User: What is the target?

Expert: It is a transcriptional regulator from Halobacteriales, or possibly one domain of it.

User: The binder is a nanobody, and these are the sequences.

Target: MIDGVEEEVDMLDRHLEVLQMVVNNEPIGIVKMSNELGYDHHEIRYSLRILEEENLIEPTQQGAITTDETEAFIENWDEQIDDVRTRLTAMKIGE

Starting binder: QVQLQESGGGLVQPGGSLRLSCAASGTDFSYERMGWYRQAPGKERELVASISYSGKARYAESVEGRFTISRDNVKNTLYLQMNSLKPEDTAMYYCRDFRTQSWGQGTQVTVSS

Co-folded model of the target and the binder:
Amino acid sequence: MIDGVEEEVDMLDRHLEVLQMVVNNEPIGIVKMSNELGYDHHEIRYSLRILEEENLIEPTQQGAITTDETEAFIENWDEQIDDVRTRLTAMKIGE
Amino acid sequence: QVQLQESGGGLVQPGGSLRLSCAASGTDFSYERMGWYRQAPGKERELVASISYSGKARYAESVEGRFTISRDNVKNTLYLQMNSLKPEDTAMYYCRDFRTQSWGQGTQVTVSS
Repeated sequence: MIDGVEEEVDMLDRHLEVLQMVVNNEPIGIVKMSNELGYDHHEIRYSLRILEEENLIEPTQQGAITTDETEAFIENWDEQIDDVRTRLTAMKIGE
Repeated sequence: QVQLQESGGGLVQPGGSLRLSCAASGTDFSYERMGWYRQAPGKERELVASISYSGKARYAESVEGRFTISRDNVKNTLYLQMNSLKPEDTAMYYCRDFRTQSWGQGTQVTVSS
């Protein structure tokens, strides 16, 4: 049960690592991201697809770049994580 | 302002062992995915091992079973235990902080008879 949640957290963390790589190095391609982050090409490709669906990156001939929405997402991200943390804290049952 | 400092490299015979250390400062080490890369002369830098903040490790196929990555979050130190060393392990070894995209300066490992 909890192991499945941890796997989803790891995948979210990968999506954020990929997003940050694009922010810092745009335009950037899959091969360079794979080398820099140590994830397989298919993992990078999947993360880029998720980020594109969220309108946080877009593909170009030179590689992935950020969109006009990326900065606002990053600025609001900490609050979104704090909300999830609060919900998880409410799930404690040992007390 | 992230500082990564590797140590523990040296000259060793085939079949020998070394333990590399990477001292980290200026980062939230306990929450960072970390890794070891290596670069042999004339080759690109390649991943050797990575470790998540929770301790889950990944290894390059060429080192699996021989190398062990670990971390000490109290000392903010990353380790690489290298056993059964081979001449092809000869390289400059680098510490990597994936979140900050930072590199250390490297420590040389030479495996030669």

Where does it sit?

Expert: On an acidic, mostly helical surface that includes target Glu17, Met21, Glu36, Leu37 and Glu43, plus a loop carrying Gly38 and Tyr39. Numbering runs sequentially along each chain, without an antibody scheme. All structures and outcomes here are a structural model's predictions, plausible but unverified by measurement.

User: Each round modifies the incumbent, the best design so far. The first makes replacements R33L and K56S. Binder Arg33, in CDR1, forms a salt bridge with target Glu17, hydrogen-bonds to the Leu37 backbone and Tyr39, and rests against Tyr39. Lys56, in CDR2, grazes target Asp10. Better binder, worse binder, or equivalent?

Expert: Far worse, by prediction. No reliable pose emerges. Leucine cannot make arginine's polar bonds, a likely cause, though the two replacements are not separated.

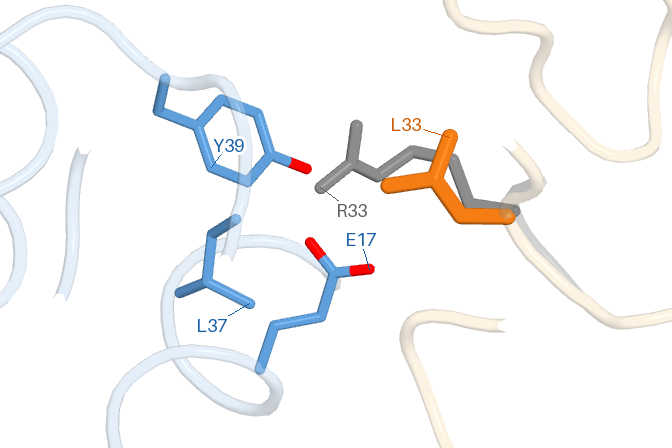
R33L on the incumbent's pose near target Glu17, Leu37 and Tyr39, with the old side chain gray, the new one orange and target residues blue. These views use one predicted model apiece and draw its polar contacts as dashes; the text counts only contacts that most of the models share.

User: Binder Phe98, in CDR3, lies against target Glu36 and Leu37. Characterise the effect of F98L.

Expert: Unfavourable: predicted binding suffers. Leu98 keeps only the Leu37 contact. New hydrogen bonds form elsewhere, but binder Arg58, which pairs with target Glu43, nears the like-charged target Arg14. The shorter, branched side chain may fit this surface less well.

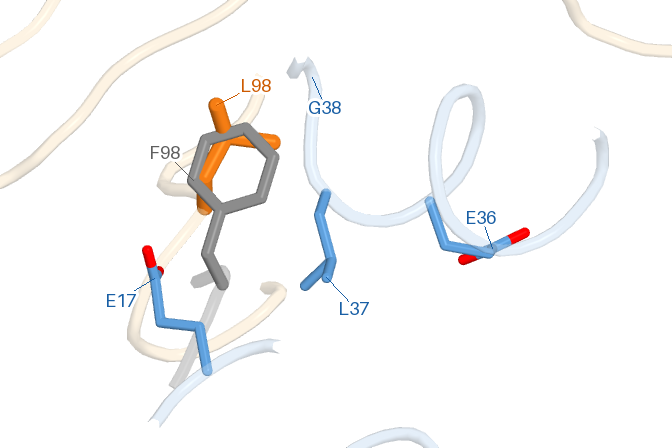
F98L beside target Glu17, Glu36, Leu37 and Gly38.

User: Binder Arg96, in CDR3, bonds to target Glu36 through both charge and backbone, while Arg33 holds Glu17, Leu37 and Tyr39. Do R33Y and R96Y hurt binding?

Expert: Yes, severely, in the prediction. The binder has no dependable placement, probably because neutral tyrosines cannot replace salt bridges to the glutamates.

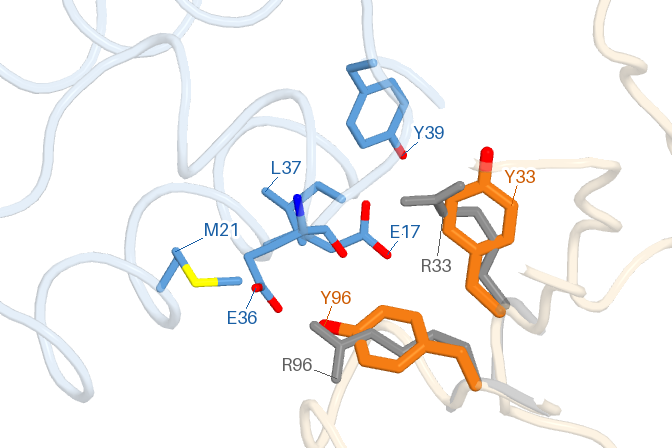
R33Y and R96Y on the incumbent's pose near target Glu17, Glu36 and Tyr39.

User: Binder Ser52, in CDR2, and Arg99, in CDR3, have no lasting target contacts. Assess whether S52T with R99L damages binding.

Expert: It doesn't; predicted binding improves, and this becomes the incumbent. Thr52 brushes target Asp10, while Leu99 nestles against Leu16 and Glu17. The pose shifts: binder Phe98 reaches Glu17, binder Glu32 approaches Asp10, and some contacts with target Asn35, Glu36 and Gly38 go. The new hydrophobic packing plausibly helps, although this round cannot divide the credit.

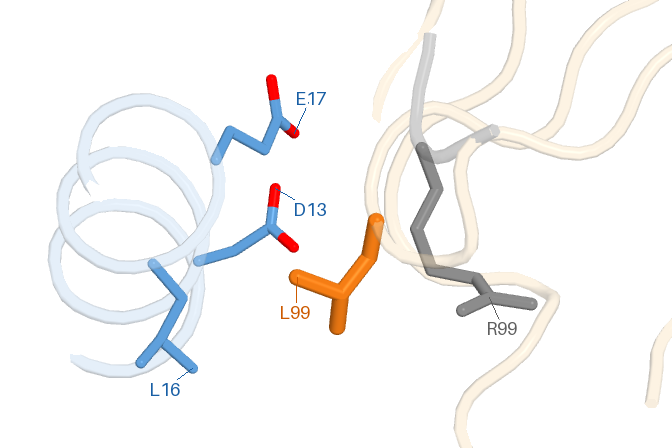
R99L beside target Asp13, Leu16 and Glu17.

User: Binder Asp28, in CDR1, makes no stable contact. Would D28E make the binder better?

Expert: Probably not; it looks worse. Glu28 finds no partner either, and binder Glu32 no longer sits near the like-charged target Asp10. These contacts don't explain the decline.

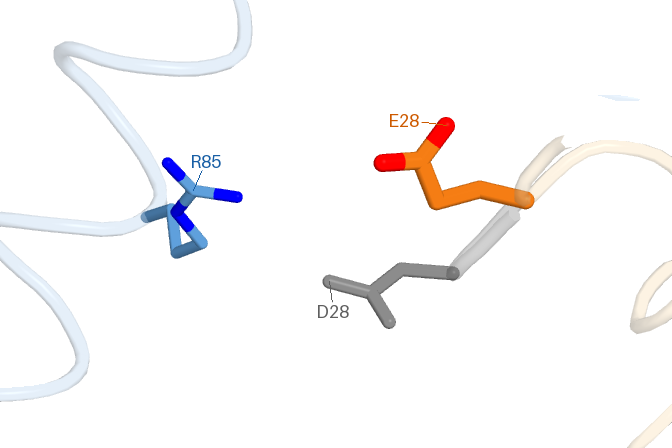
D28E with target Arg85.

User: Binder Ser54, in CDR2, grazes target Asp10, and Phe98 lies against Glu17 and Leu37. How's binding affected by S54E with F98Y?

Expert: Very negatively, the prediction says, with no settled pose. Glutamate could repel Asp10, or tyrosine's hydroxyl could be awkward to accommodate beside Leu37.

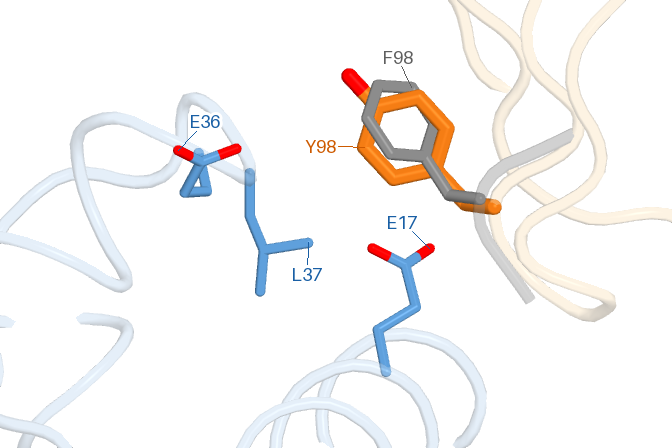
F98Y on the incumbent's pose near target Glu17, Glu36 and Leu37.

User: Evaluate S54T alone, at that same light contact with target Asp10: better, worse, or equivalent?

Expert: A worse binder, as modelled. Thr54 still only skims Asp10, and binder Glu32 again loses its proximity to that acid. The contacts offer no clear cause.

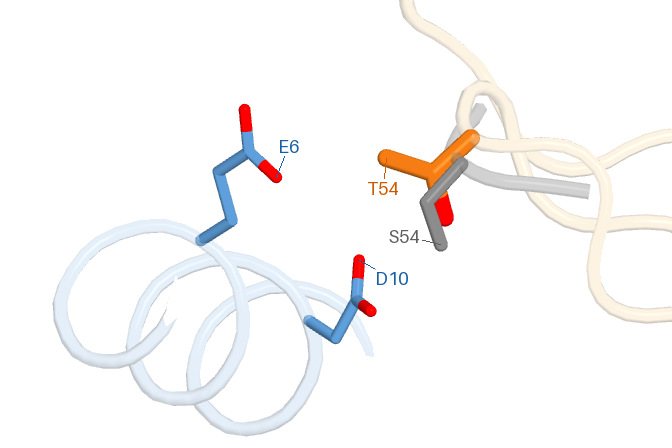
S54T near target Glu6 and Asp10.

User: Binder Glu32, in CDR1, touches target Asp13 and sits near Asp10, while Arg33 bridges to Glu17. Characterise the effect of E32R with R33V.

Expert: Strongly unfavourable: predicted binding suffers and the pose becomes uncertain. Arginine at 32 might seem suited to the nearby acids, but it apparently cannot make up for the bonds lost at 33.

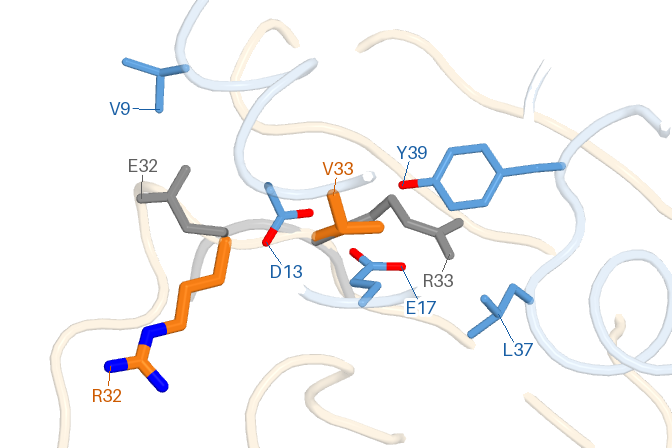
E32R and R33V on the incumbent's pose near target Asp13, Glu17 and Tyr39.

User: Binder Phe98 still contacts target Glu17 and Leu37. Does F98M hurt binding?

Expert: No, it is predicted to help, giving a new incumbent. Met98 packs against Leu37, and binder Arg96 regains its salt bridge with target Glu36. Flexible, unbranched methionine may fit where leucine did less well and leave room for that pairing, though leucine was tried before the pose shifted.

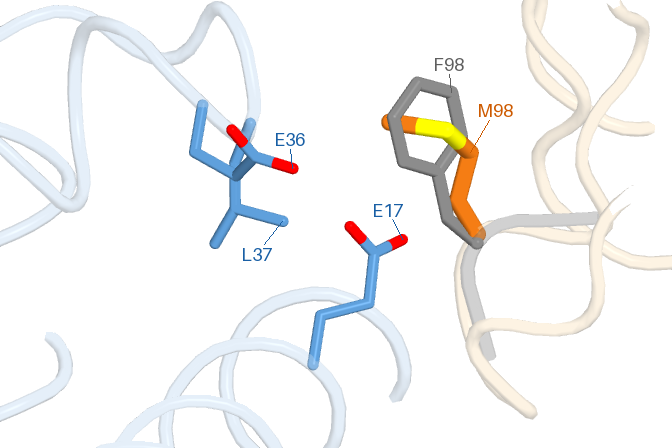
F98M beside target Glu17, Glu36 and Leu37.

User: Binder Leu99 covers target Leu16 and Glu17. Gln101, also in CDR3, lies against Gln20 and Met21 and hydrogen-bonds to Asn24. Assess whether L99S with Q101W damages binding.

Expert: It does; predicted binding suffers badly, and no trustworthy pose remains. Serine offers little hydrophobic surface, and tryptophan may be too bulky for glutamine's place. Either could be responsible.

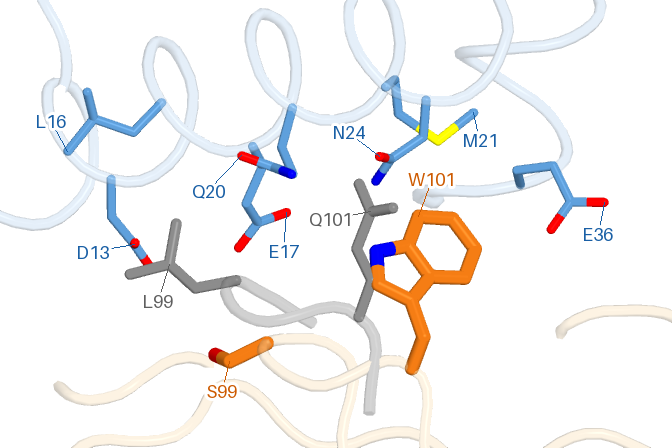
L99S and Q101W near target Leu16, Glu17, Gln20, Met21 and Asn24.

User: Binder Arg33 retains its bonds to target Glu17, Leu37 and Tyr39, and Lys56 brushes Glu7 and Asp10. Would R33P with K56D make the binder better?

Expert: Probably not; it looks far worse, with no convincing placement. Proline cannot supply those bonds, and aspartate brings negative charge toward acids, so both may contribute.

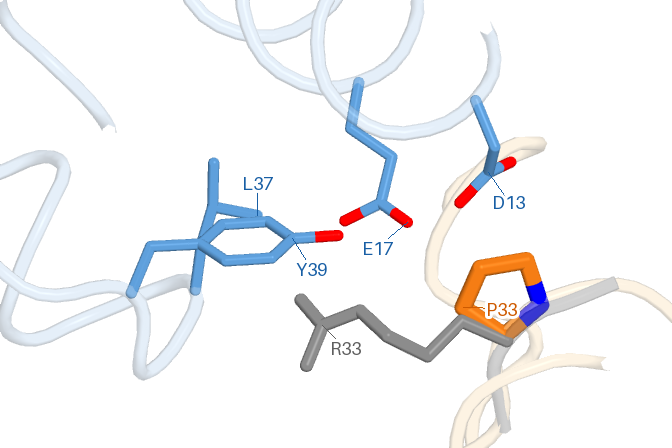
R33P on the incumbent's pose near target Glu17, Leu37 and Tyr39.

User: Binder Thr52 only just reaches target Asp10. How's binding affected by T52H?

Expert: Very negatively, by prediction: this replacement alone leaves the pose unresolved. Serine and threonine both permit a pose, so histidine's ring may be too large. A light contact need not mean spare room.

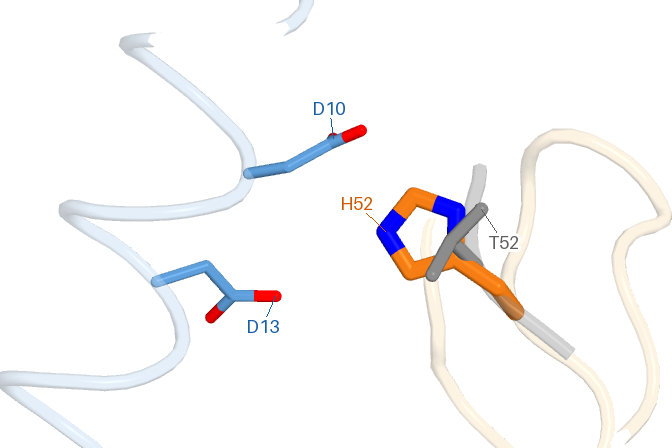
T52H near target Asp10 and Asp13.

User: Binder Arg33 pairs with target Glu17, and Leu99 rests on Leu16 and Glu17. Evaluate R33E with L99P: better, worse, or equivalent?

Expert: Expected to be far worse, with no credible pose. Charge reversal probably turns attraction to Glu17 into repulsion, while proline may distort CDR3 and sacrifice leucine's packing.

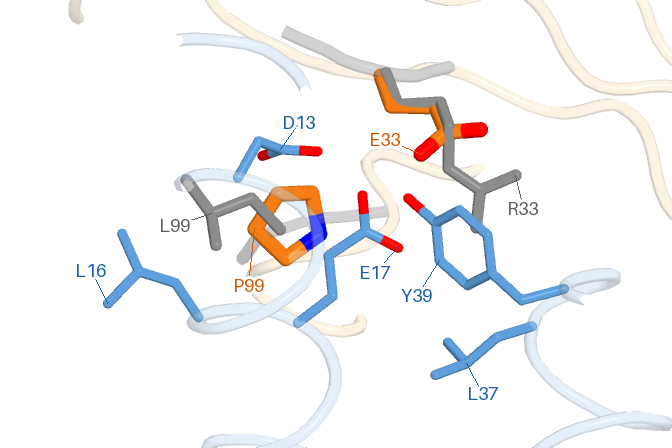
R33E and L99P on the incumbent's pose near target Leu16, Glu17 and Tyr39.

User: In this incumbent, binder Ser54 hydrogen-bonds to target Asp10, and Arg33 spans Glu17, Leu37 and Tyr39. Characterise the effect of R33N with S54F.

Expert: Strongly unfavourable: predicted binding suffers, and the binder lacks a clear position. Asparagine is polar but likely too short, as well as uncharged, to stand in for arginine. Phenylalanine also removes the hydroxyl that bonds to Asp10.

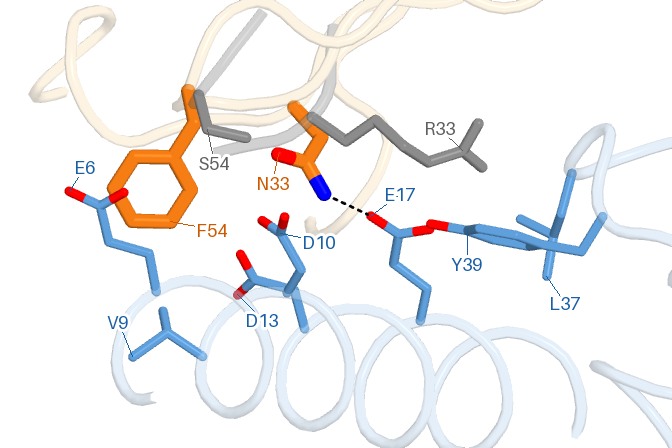
R33N and S54F near target Asp10, Glu17, Leu37 and Tyr39.

User: Binder Tyr31, in CDR1, has no persistent contact. Glu32 touches target Asp13, its negative charge close to both Asp10 and Asp13. Do Y31P and E32P hurt binding?

Expert: No, they help in the prediction, and both pass into the new incumbent. Pro31 makes no regular contact, while Pro32 keeps the Asp13 packing without the charge. Reduced repulsion or a stiffer loop could explain it, but neither replacement is tested alone.

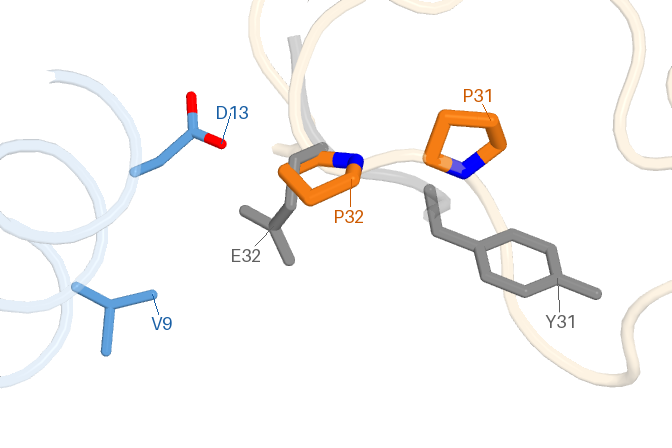
Y31P and E32P near target Val9 and Asp13.

User: Binder Phe29, in CDR1, grazes target Arg85, and Thr100, in CDR3, has no steady partner. Assess whether F29Y with T100S damages binding.

Expert: It doesn't; predicted binding is about the same, so the incumbent stays. Neither new residue holds a contact, suggesting both are peripheral. Binder Lys56 gains a salt bridge with target Asp10 and Arg58 leans on Tyr39, without evident benefit.

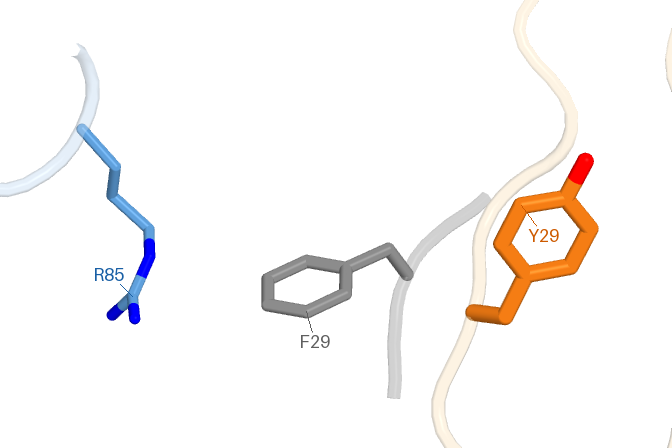
F29Y near target Arg85.

User: Binder Pro32 rests on target Asp13, and Leu99 on Leu16 and Glu17. Would P32D with L99Q make the binder better?

Expert: Probably not; it looks far worse. Asp32 loses the contact, Gln99 merely skims Asp13 and Gln20, and binder Gln101 stops packing against Gln20, though Arg58 reaches Tyr39. Restored negative charge and lost hydrophobic packing are both plausible causes.

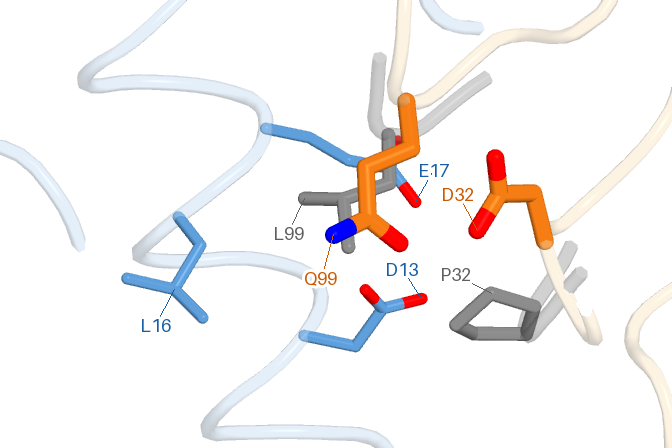
P32D and L99Q near target Asp13, Leu16 and Glu17.

User: How's binding affected by L99R alone, restoring the binder's original residue where leucine meets target Leu16 and Glu17?

Expert: Very negatively, as computed. Arg99 only brushes Asp13, Glu17 and Gln20, forms no salt bridge and leaves Leu16, while binder Arg58 picks up Tyr39. This isolates leucine's value: even among acids, this spot appears to want hydrophobic packing more than positive charge.

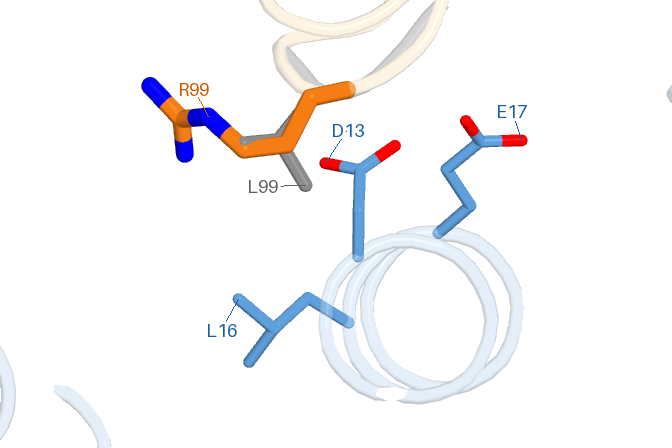
L99R beside target Asp13, Leu16 and Glu17.

User: Binder Ala57, in CDR2, makes no sustained contact. Evaluate A57T: better, worse, or equivalent?

Expert: Roughly equivalent in the prediction, and it is not kept. Thr57 also stays off the target, which probably explains the tolerance. Binder Arg58 again gains contact with Tyr39.

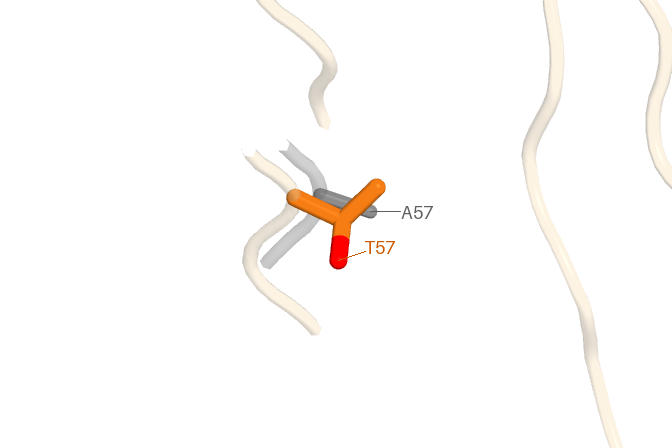
A57T, with no target residue close enough to be drawn.

User: Which design comes out best?

Expert: The one carrying Y31P, E32P, S52T, F98M and R99L. It is predicted to bind far better than the start, with a confidently modelled interface.

Final binder: QVQLQESGGGLVQPGGSLRLSCAASGTDFSPPRMGWYRQAPGKERELVASITYSGKARYAESVEGRFTISRDNVKNTLYLQMNSLKPEDTAMYYCRDMLTQSWGQGTQVTVSS

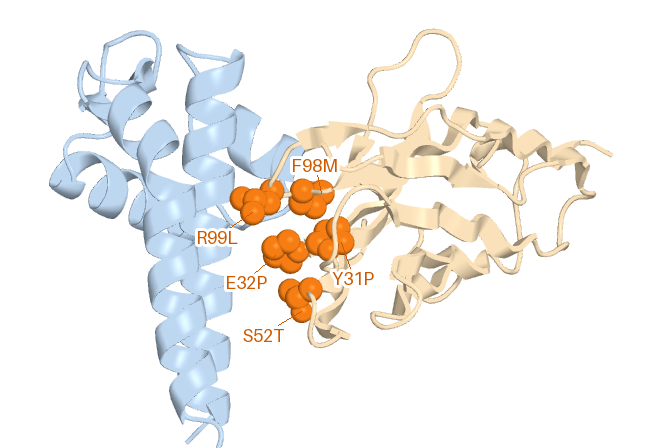
The final complex, with the target pale blue, the binder pale orange and side chains that differ from the start as orange spheres.

User: What does this target want from a binder?

Expert: The predictions favour arginines placed to meet its glutamates: binder Arg33 at Glu17, Arg58 at Glu43 and Arg96 at Glu36. Arg33 also bonds to Leu37 and Tyr39, and every variant lacking it loses its pose, although each carries another replacement too. Binder Gln101 meets target Gln20, Met21 and Asn24, while framework Tyr37 bonds to the Glu36 backbone.

Alongside these polar contacts, the predictions favour hydrophobic side chains in CDR3: methionine at 98 against target Leu37, and leucine at 99 against Leu16 and Glu17. Near target Asp10 and Asp13, they prefer the proline pair at binder 31 and 32, a small residue at 52 and serine at 54.

They argue against giving up Arg33, putting bulk at 52, making 99 polar or charged, and, more tentatively, pointing acidic side chains at this already acidic surface.